The target is a hydrolase from Paenibacillus.

Target sequence: MDKRNYYVSVQSKTIMQDQGDAAYELEIEATPEEIIKLKELFEDVEYAEELTFSRAHFPGIPYHHDKENDAYDIYLKNVYQTLYSLGTDETKKHIQTMNVLD

Starting nanobody sequence: EVQLVESGGGLVQPGGSLRLSCAASGFPFSYALMSWVRQAPGKGLEWVATIWPIIEKADYVDSVKGRFTISRDNAKKSLYLQMNSLRAEDTAVYYCAKSNYPGSVSAIDYRGQGTLVTVSS

In silico complex, binder last:
């Protein structure tokens, strides 16, 4: 219930209470519980990225689209949905222009 | 294939309560943004409520705030709408929907066949 402002970088998967300098930062209002869930989503994205990297890194293992690739797309979409739901009006408008939720 | 099956509609007196349910299948329910929309007789579709995946935040149209509660059970792949203090103006066919954004019926990917709610003396 104690909402605070946070600045989020999806690229670096960081959540800060101080406004950063980067053009890609998104501002949200969130409770500590909501921040925990967002961090868990970033961990899910990271896990899915690692699975994709590991298969590409070991030649001889068949590389094809599978559940891991679908998981990455789902998790990343959920990150942006979460940022949209918690975002300022400016953040919501920005996410809409990115077409990542379509 | 995506399936959404609504239930729990019926006839109720003003001031009464109903709980709508929606059974979902064919997509990763836990990660989907889910909505209730309704269509009153002779009217277009109206967005009623949305529940976000993950954080499970709820958004409502102003006319139902404080009376309706949207919820989800990811283990059962089910969406719910608890409707309290019902009014004649709530009479409509209620649809469970998979959507991309709250507040817009144009953002709906899929919807079910609907369940009729009639609020009448």
């Amino acid at each position: 219930m104690d909402k605070r402002n946070y600045y989020v970088s999806v690229q670096s998967k960081t959540i800060m209470q101080d406004q950063g300098d980067a053009a890609y930062e998104l501002e949200i209002e969130a409770t500590p519980e909501e921040i925990i869930k967002l961090k868990e989503l970033f961990e899910d994205v990271e896990y899915a990225e690692e699975l994709t990297f590991s298969r590409a890194h070991f030649p001889g293992i068949p590389y094809h689209h599978d559940k891991e690739n679908d998981a990455y797309d789902i998790y990343l979409k959920n990150v942006y949905q979460t940022l949209y739901s918690l975002g300022t009006d400016e953040t919501k408008k920005h996410i809409q222009t990115m077409n990542v939720l379509d | 294939e995506v399936q959404l099956v609504e239930s729990g509609g019926g006839l109720v007196q003003p001031g009464g309560s109903l709980r709508l349910s929606c059974a979902a299948s064919g997509f990763p329910f836990s990660y989907a943004l889910m909505s209730w929309v309704r269509q009153a007789p002779g009217k277009g579709l109206e967005w009623v409520a949305t529940i976000w995946p993950i954080i499970e935040k709820a958004d409502y149209v102003d006319s139902v705030k404080g009376r309706f509660t949207i919820s989800r059970d990811n283990a059962k792949k089910s969406l719910y709408l608890q409707m309290n203090s019902l009014r004649a103006e709530d009479t409509a066919v209620y649809y469970c929907a998979k959507s991309n954004y709250p507040g817009s019926v144009s953002a709906i990917d899929y919807r079910g066949q609907g369940t009729l709610v009639t609020v009448s003396s």

All structures and binding outcomes here are inferred by computation, and none has been measured.

What happens in round 1, with L33→G + Y101→L? The binder's L33, in CDR1, grazes target Q81, while its Y101, in CDR3, rests against target Y84, Q96 and L101.

Result: The variant is less likely to bind, by the model, and has no reliable placement. Both side chains shrink, which may cost packing, but their effects cannot be separated.

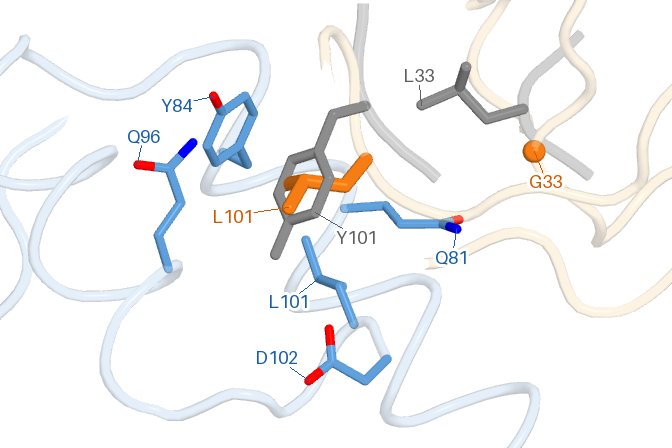
L33→G + Y101→L near target Q81, Y84, Q96 and L101, with old side chains gray, new ones orange and target residues blue. Each close-up shows one of several predicted models, with close polar atoms joined by dashes; the discussion ignores those that don't recur across predictions.

How does I54→V + Y101→N fare in round 2? The binder's I54, in CDR2, lies against target L41, and its Y101 meets target Y84, Q96 and L101.

Result: The pair comes out behind the starting design in the prediction, without a dependable pose. Losing nonpolar surface at either position could be responsible.

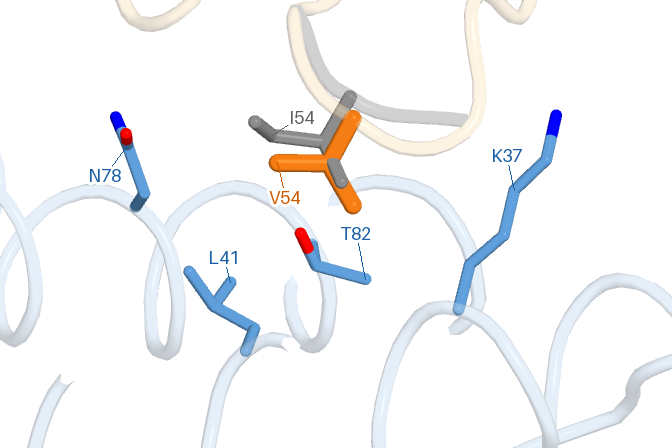
I54→V beside target K37, L41, N78 and T82.

What does N100→L do in round 3? This CDR3 asparagine only brushes target K77, Q81, L101 and D102.

Result: Binding is predicted to be weaker, and no clear pose emerges. A polar side chain may suit these largely polar neighbours better than leucine does.

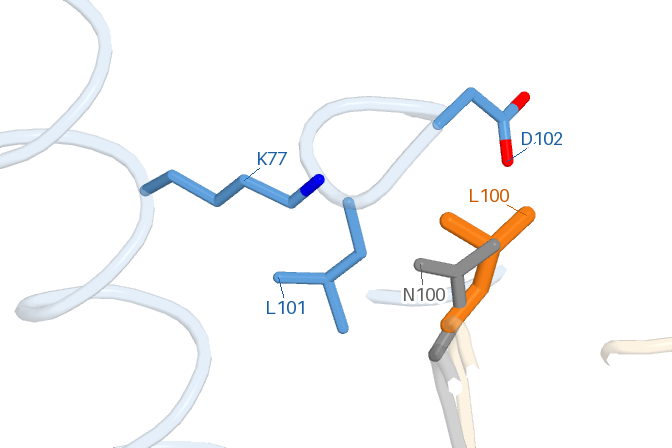
N100→L beside target K77, L101 and D102.

What about Y31→E in round 4? This CDR1 tyrosine lies against target I74, Y75 and N78, and its backbone hydrogen-bonds to that N78.

Result: The design falls behind in the prediction, its placement uncertain. A negative charge is probably costly to bury against the target's I74 and Y75.

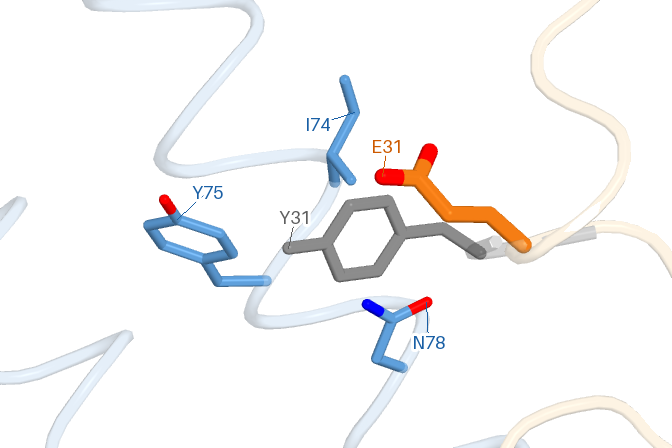
Y31→E beside target I74, Y75 and N78.

Round 5 brings I54→Y: what follows when the CDR2 isoleucine touching target L41 becomes aromatic?

Result: The model rates binding less likely and settles on no pose. Tyrosine may be too bulky for this spot. The starting design remains the incumbent.

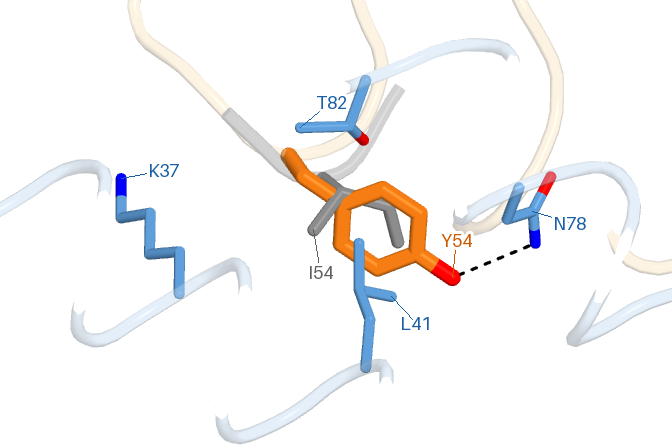
I54→Y beside target K37, L41, N78 and T82.

Where does W52→F lead in round 6? This CDR2 tryptophan sits against Q81, Y84 and S85 on a target helix.

Result: The variant is predicted to bind far more tightly and becomes the incumbent. Phenylalanine keeps the same partners, so the contacts alone do not explain the gain. Perhaps the smaller ring fits the helix more comfortably.

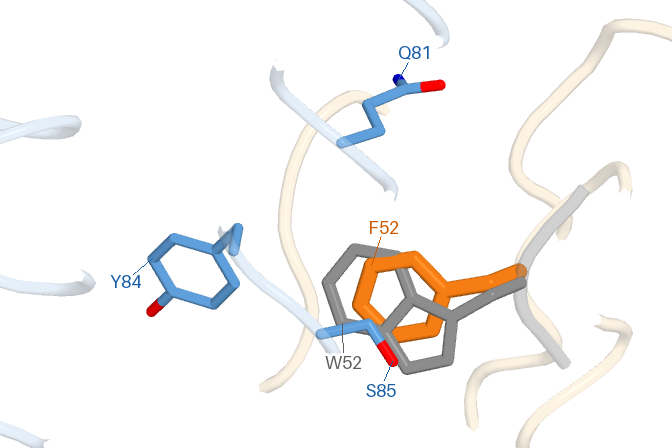
W52→F beside target Q81, Y84 and S85.

With F52 carried forward in the binder, what does I55→F do in round 7? This CDR2 isoleucine contacts target K37, T82 and L86.

Result: The modelled interface deteriorates sharply. The ring touches target E34, K37 and T82 but leaves L86. Binder Y31 and I54 also lose their packing against target N78, and binder N100 loses its hydrogen bond to target K77. The larger side chain seems to disturb the fit well beyond its own position.

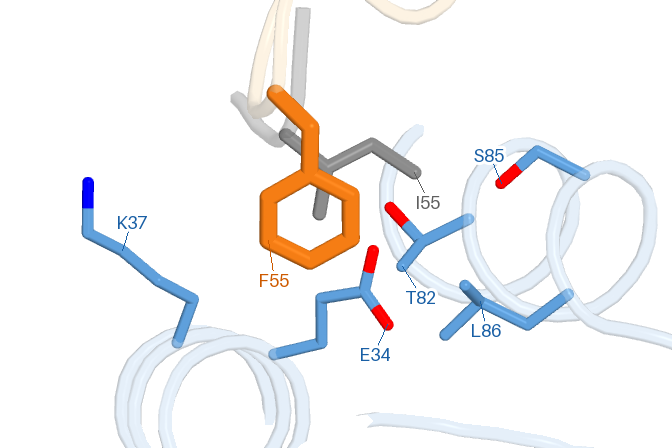
I55→F beside target E34, K37, T82 and L86.

Does Y101→W matter in round 8? The CDR3 tyrosine it replaces leans on target Y84, Q96 and L101.

Result: The prediction is about level, so the incumbent stays. Tryptophan rests on target I95 instead, and binder I55 loses touch with target T82. The new packing may roughly repay what is lost.

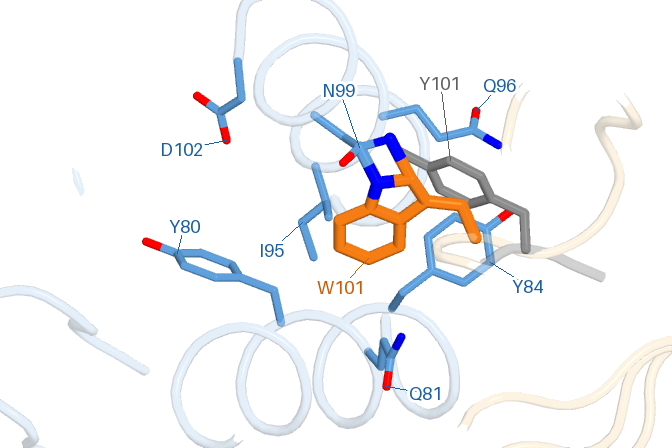
Y101→W beside target Y84, I95, Q96 and D102.

What comes of Y31→W + F52→K in round 9? Binder Y31 covers target I74, Y75 and N78, while binder F52 covers target Q81, Y84 and S85.

Result: By the model, this variant is far less likely to bind, and it cannot be placed with confidence. Burying lysine where a ring sat is a plausible cause, though the bulkier tryptophan may contribute.

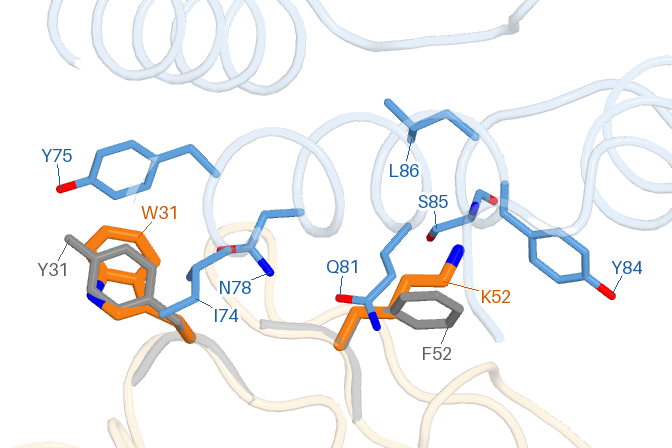
Y31→W + F52→K laid onto the incumbent's pose, near target I74, Y75, N78, Q81, Y84 and S85.

How does round 10 go, with S99→V + S104→D in CDR3? Binder S99 skims target Q81, and binder S104 has no lasting contact with the target.

Result: The pair is predicted to bind more weakly. Valine still skims Q81 and aspartate finds no steady partner, but binder N100 loses a hydrogen bond to the backbone of target L101. Either mutation might shift the loop.

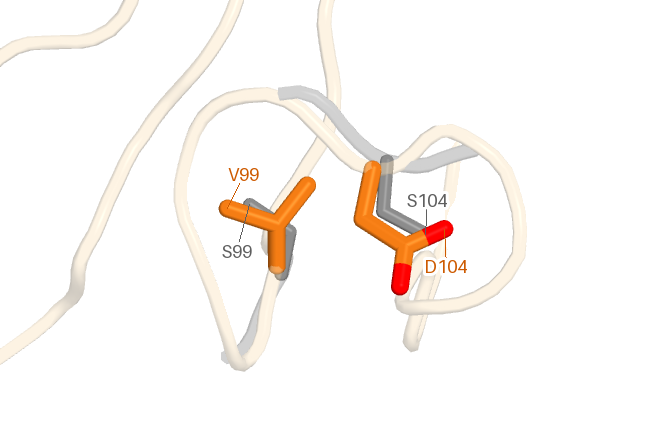
S99→V + S104→D, with no target residue close enough to draw.

What would you expect from Y31→Q in round 11? The binder's tyrosine meets target I74, Y75 and N78, with a backbone hydrogen bond to the last.

Result: Predicted binding is essentially unchanged, and the incumbent stands. Glutamine retains the I74 contact and the backbone bond. The ring therefore looks dispensable, which suggests that charge was glutamate's problem in round 4.

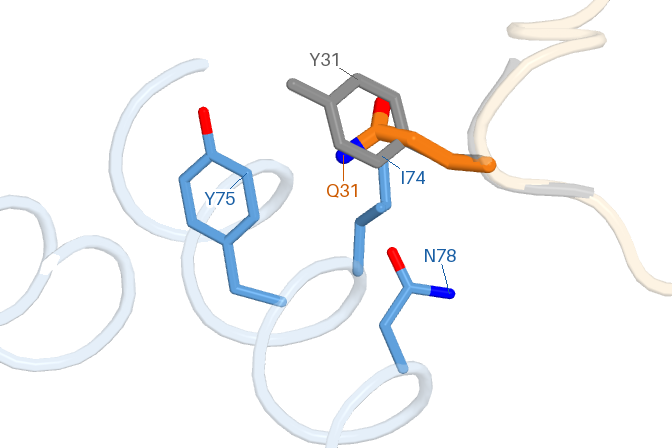
Y31→Q beside target I74, Y75 and N78.

And S99→T in round 12, at the CDR3 serine that lightly touches target Q81?

Result: The two designs roughly tie in the prediction, and serine stays. Threonine makes the same glancing contact, so its extra methyl group apparently adds little.

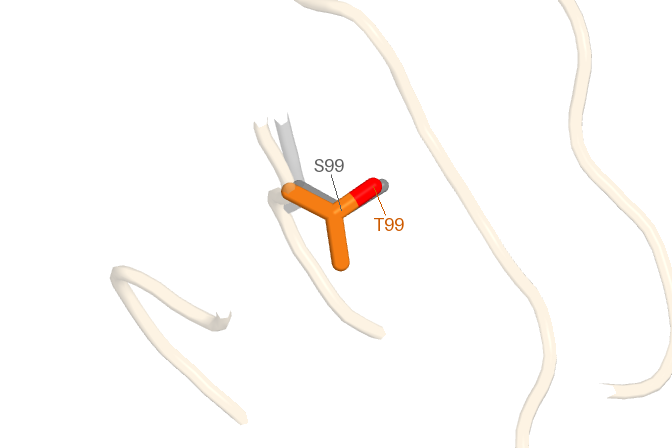
S99→T, with no target residue within drawing distance.

What is the effect of I55→R in round 13? The binder's isoleucine nestles among target K37, T82 and L86.

Result: Much weaker binding is predicted, with no trustworthy pose. Arginine would bring positive charge near target K37 and, like phenylalanine earlier, may simply be too large.

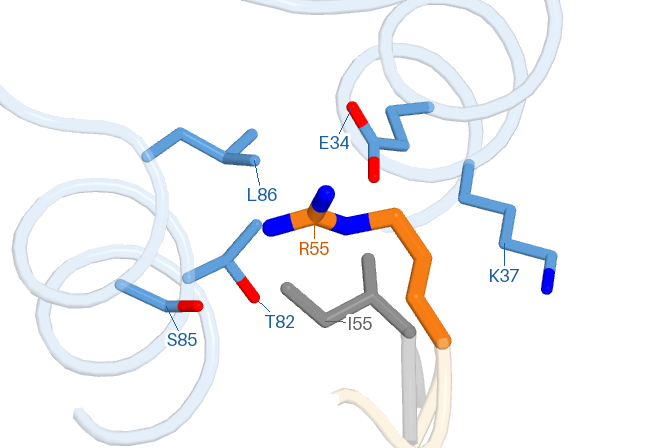
I55→R laid onto the incumbent's pose, near target E34, K37, T82 and L86.

What happens with F52→N + Y101→H in round 14? Binder F52 lies on target Q81, Y84 and S85, and binder Y101 on target Y84, Q96 and L101.

Result: The modelled interface deteriorates, and the nanobody sits differently. Asparagine hydrogen-bonds to target T82 and N78, including the latter's backbone, while histidine has no stable contact. The new bonds seemingly fail to replace the packing of the original rings.

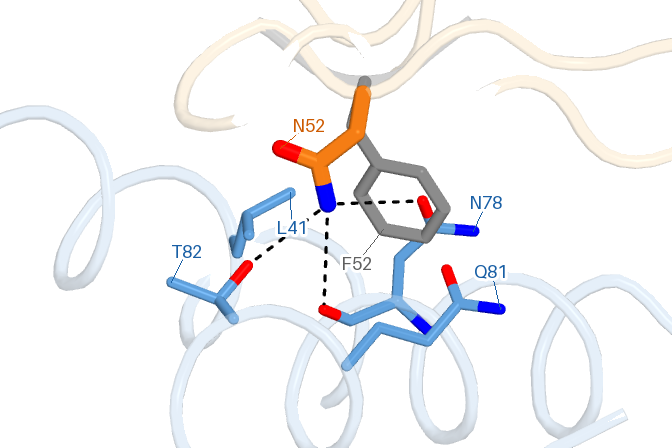
F52→N near target L41, N78, Q81 and T82, with the old binder laid onto the new pose.

How does Y101→R play out in round 15? Again, the outgoing CDR3 tyrosine contacts target Y84, Q96 and L101.

Result: This design comes out ahead in the prediction and takes over as incumbent. Arginine forms a salt bridge with target D102. Binder N100 now rests against target K77, giving up its hydrogen bonds to that residue and to the backbone of target L101. The charge pairing probably supplies an advantage that tryptophan could not.

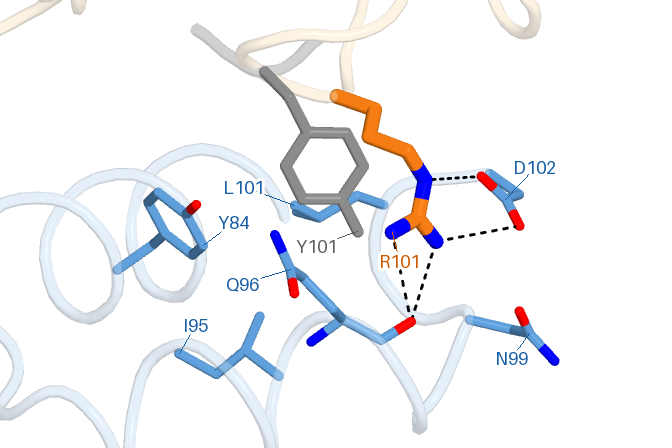
Y101→R beside target Y84, Q96, L101 and D102.

On a binder carrying F52 and R101, what does I54→T + S99→I do in round 16? Its I54 touches target K37, L41 and N78, and its S99 grazes target Q81.

Result: The variant lands far behind in the prediction and lacks a convincing pose. Threonine may weaken the nonpolar contact with L41, or isoleucine may crowd CDR3.

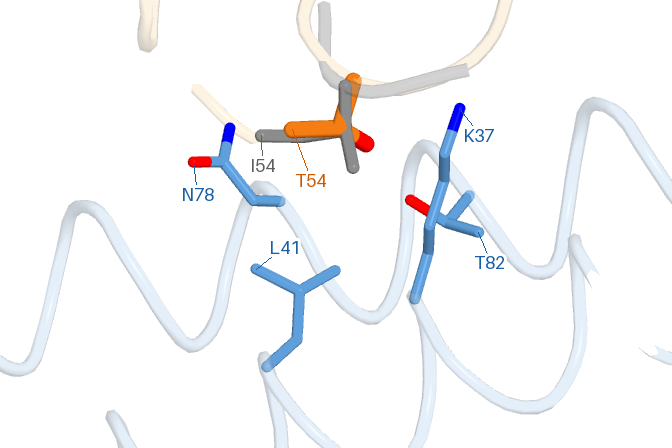
I54→T laid onto the incumbent's pose, near target K37, L41, N78 and T82.

What of E56→D + S99→T in round 17? Binder E56, in CDR2, has no steady target partner, and binder S99 just reaches target Q81.

Result: The pair is more likely to bind, by the model, and both mutations are kept. Neither residue gains a contact, but binder I55 picks up packing against target K37, while binder Y31 loses its packing against target N78. An indirect change in loop shape is possible. S99→T was neutral on an earlier incumbent, but E56→D is untested alone, so the credit cannot be assigned.

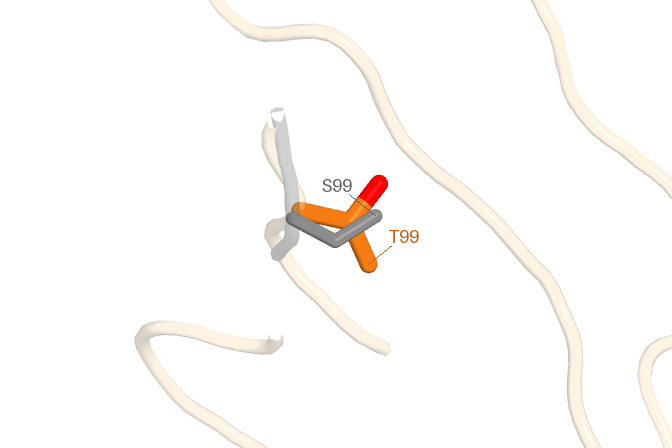
S99→T, with no target residue near enough to show.

The best design overall carries W52→F + E56→D + S99→T + Y101→R. It comes out far ahead of the start in the prediction, and its interface is modelled with moderate confidence.

Final sequence: EVQLVESGGGLVQPGGSLRLSCAASGFPFSYALMSWVRQAPGKGLEWVATIFPIIDKADYVDSVKGRFTISRDNAKKSLYLQMNSLRAEDTAVYYCAKTNRPGSVSAIDYRGQGTLVTVSS

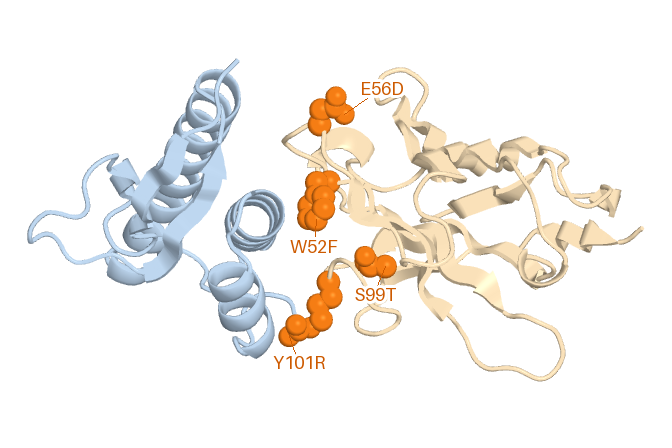
The whole final complex, with the target pale blue, the binder pale orange and side chains that differ from the start as orange spheres.

So what does this target want from a binder? The predictions favor compact hydrophobic side chains in CDR2: phenylalanine at 52 against target Q81, Y84 and S85, isoleucine at 54 against target L41 and N78, and isoleucine at 55 against target K37, T82 and L86. In CDR3 they favor arginine at 101, which in the final model pairs with target D102, lies against target L101 and hydrogen-bonds to the backbone of target Q96 and M98. On either side, binder N100 meets target K77 and Q81, and binder P102 rests on target Y84. In CDR1, position 31 accepts tyrosine or glutamine, both touching target I74 and keeping the backbone bond to target N78.

The predictions argue against bulky replacements at binder positions 54 and 55, negative charge at 31 and leucine at 100. Polar or charged residues at 52 and smaller ones at 54 also look unfavorable, though that evidence comes only from paired mutations.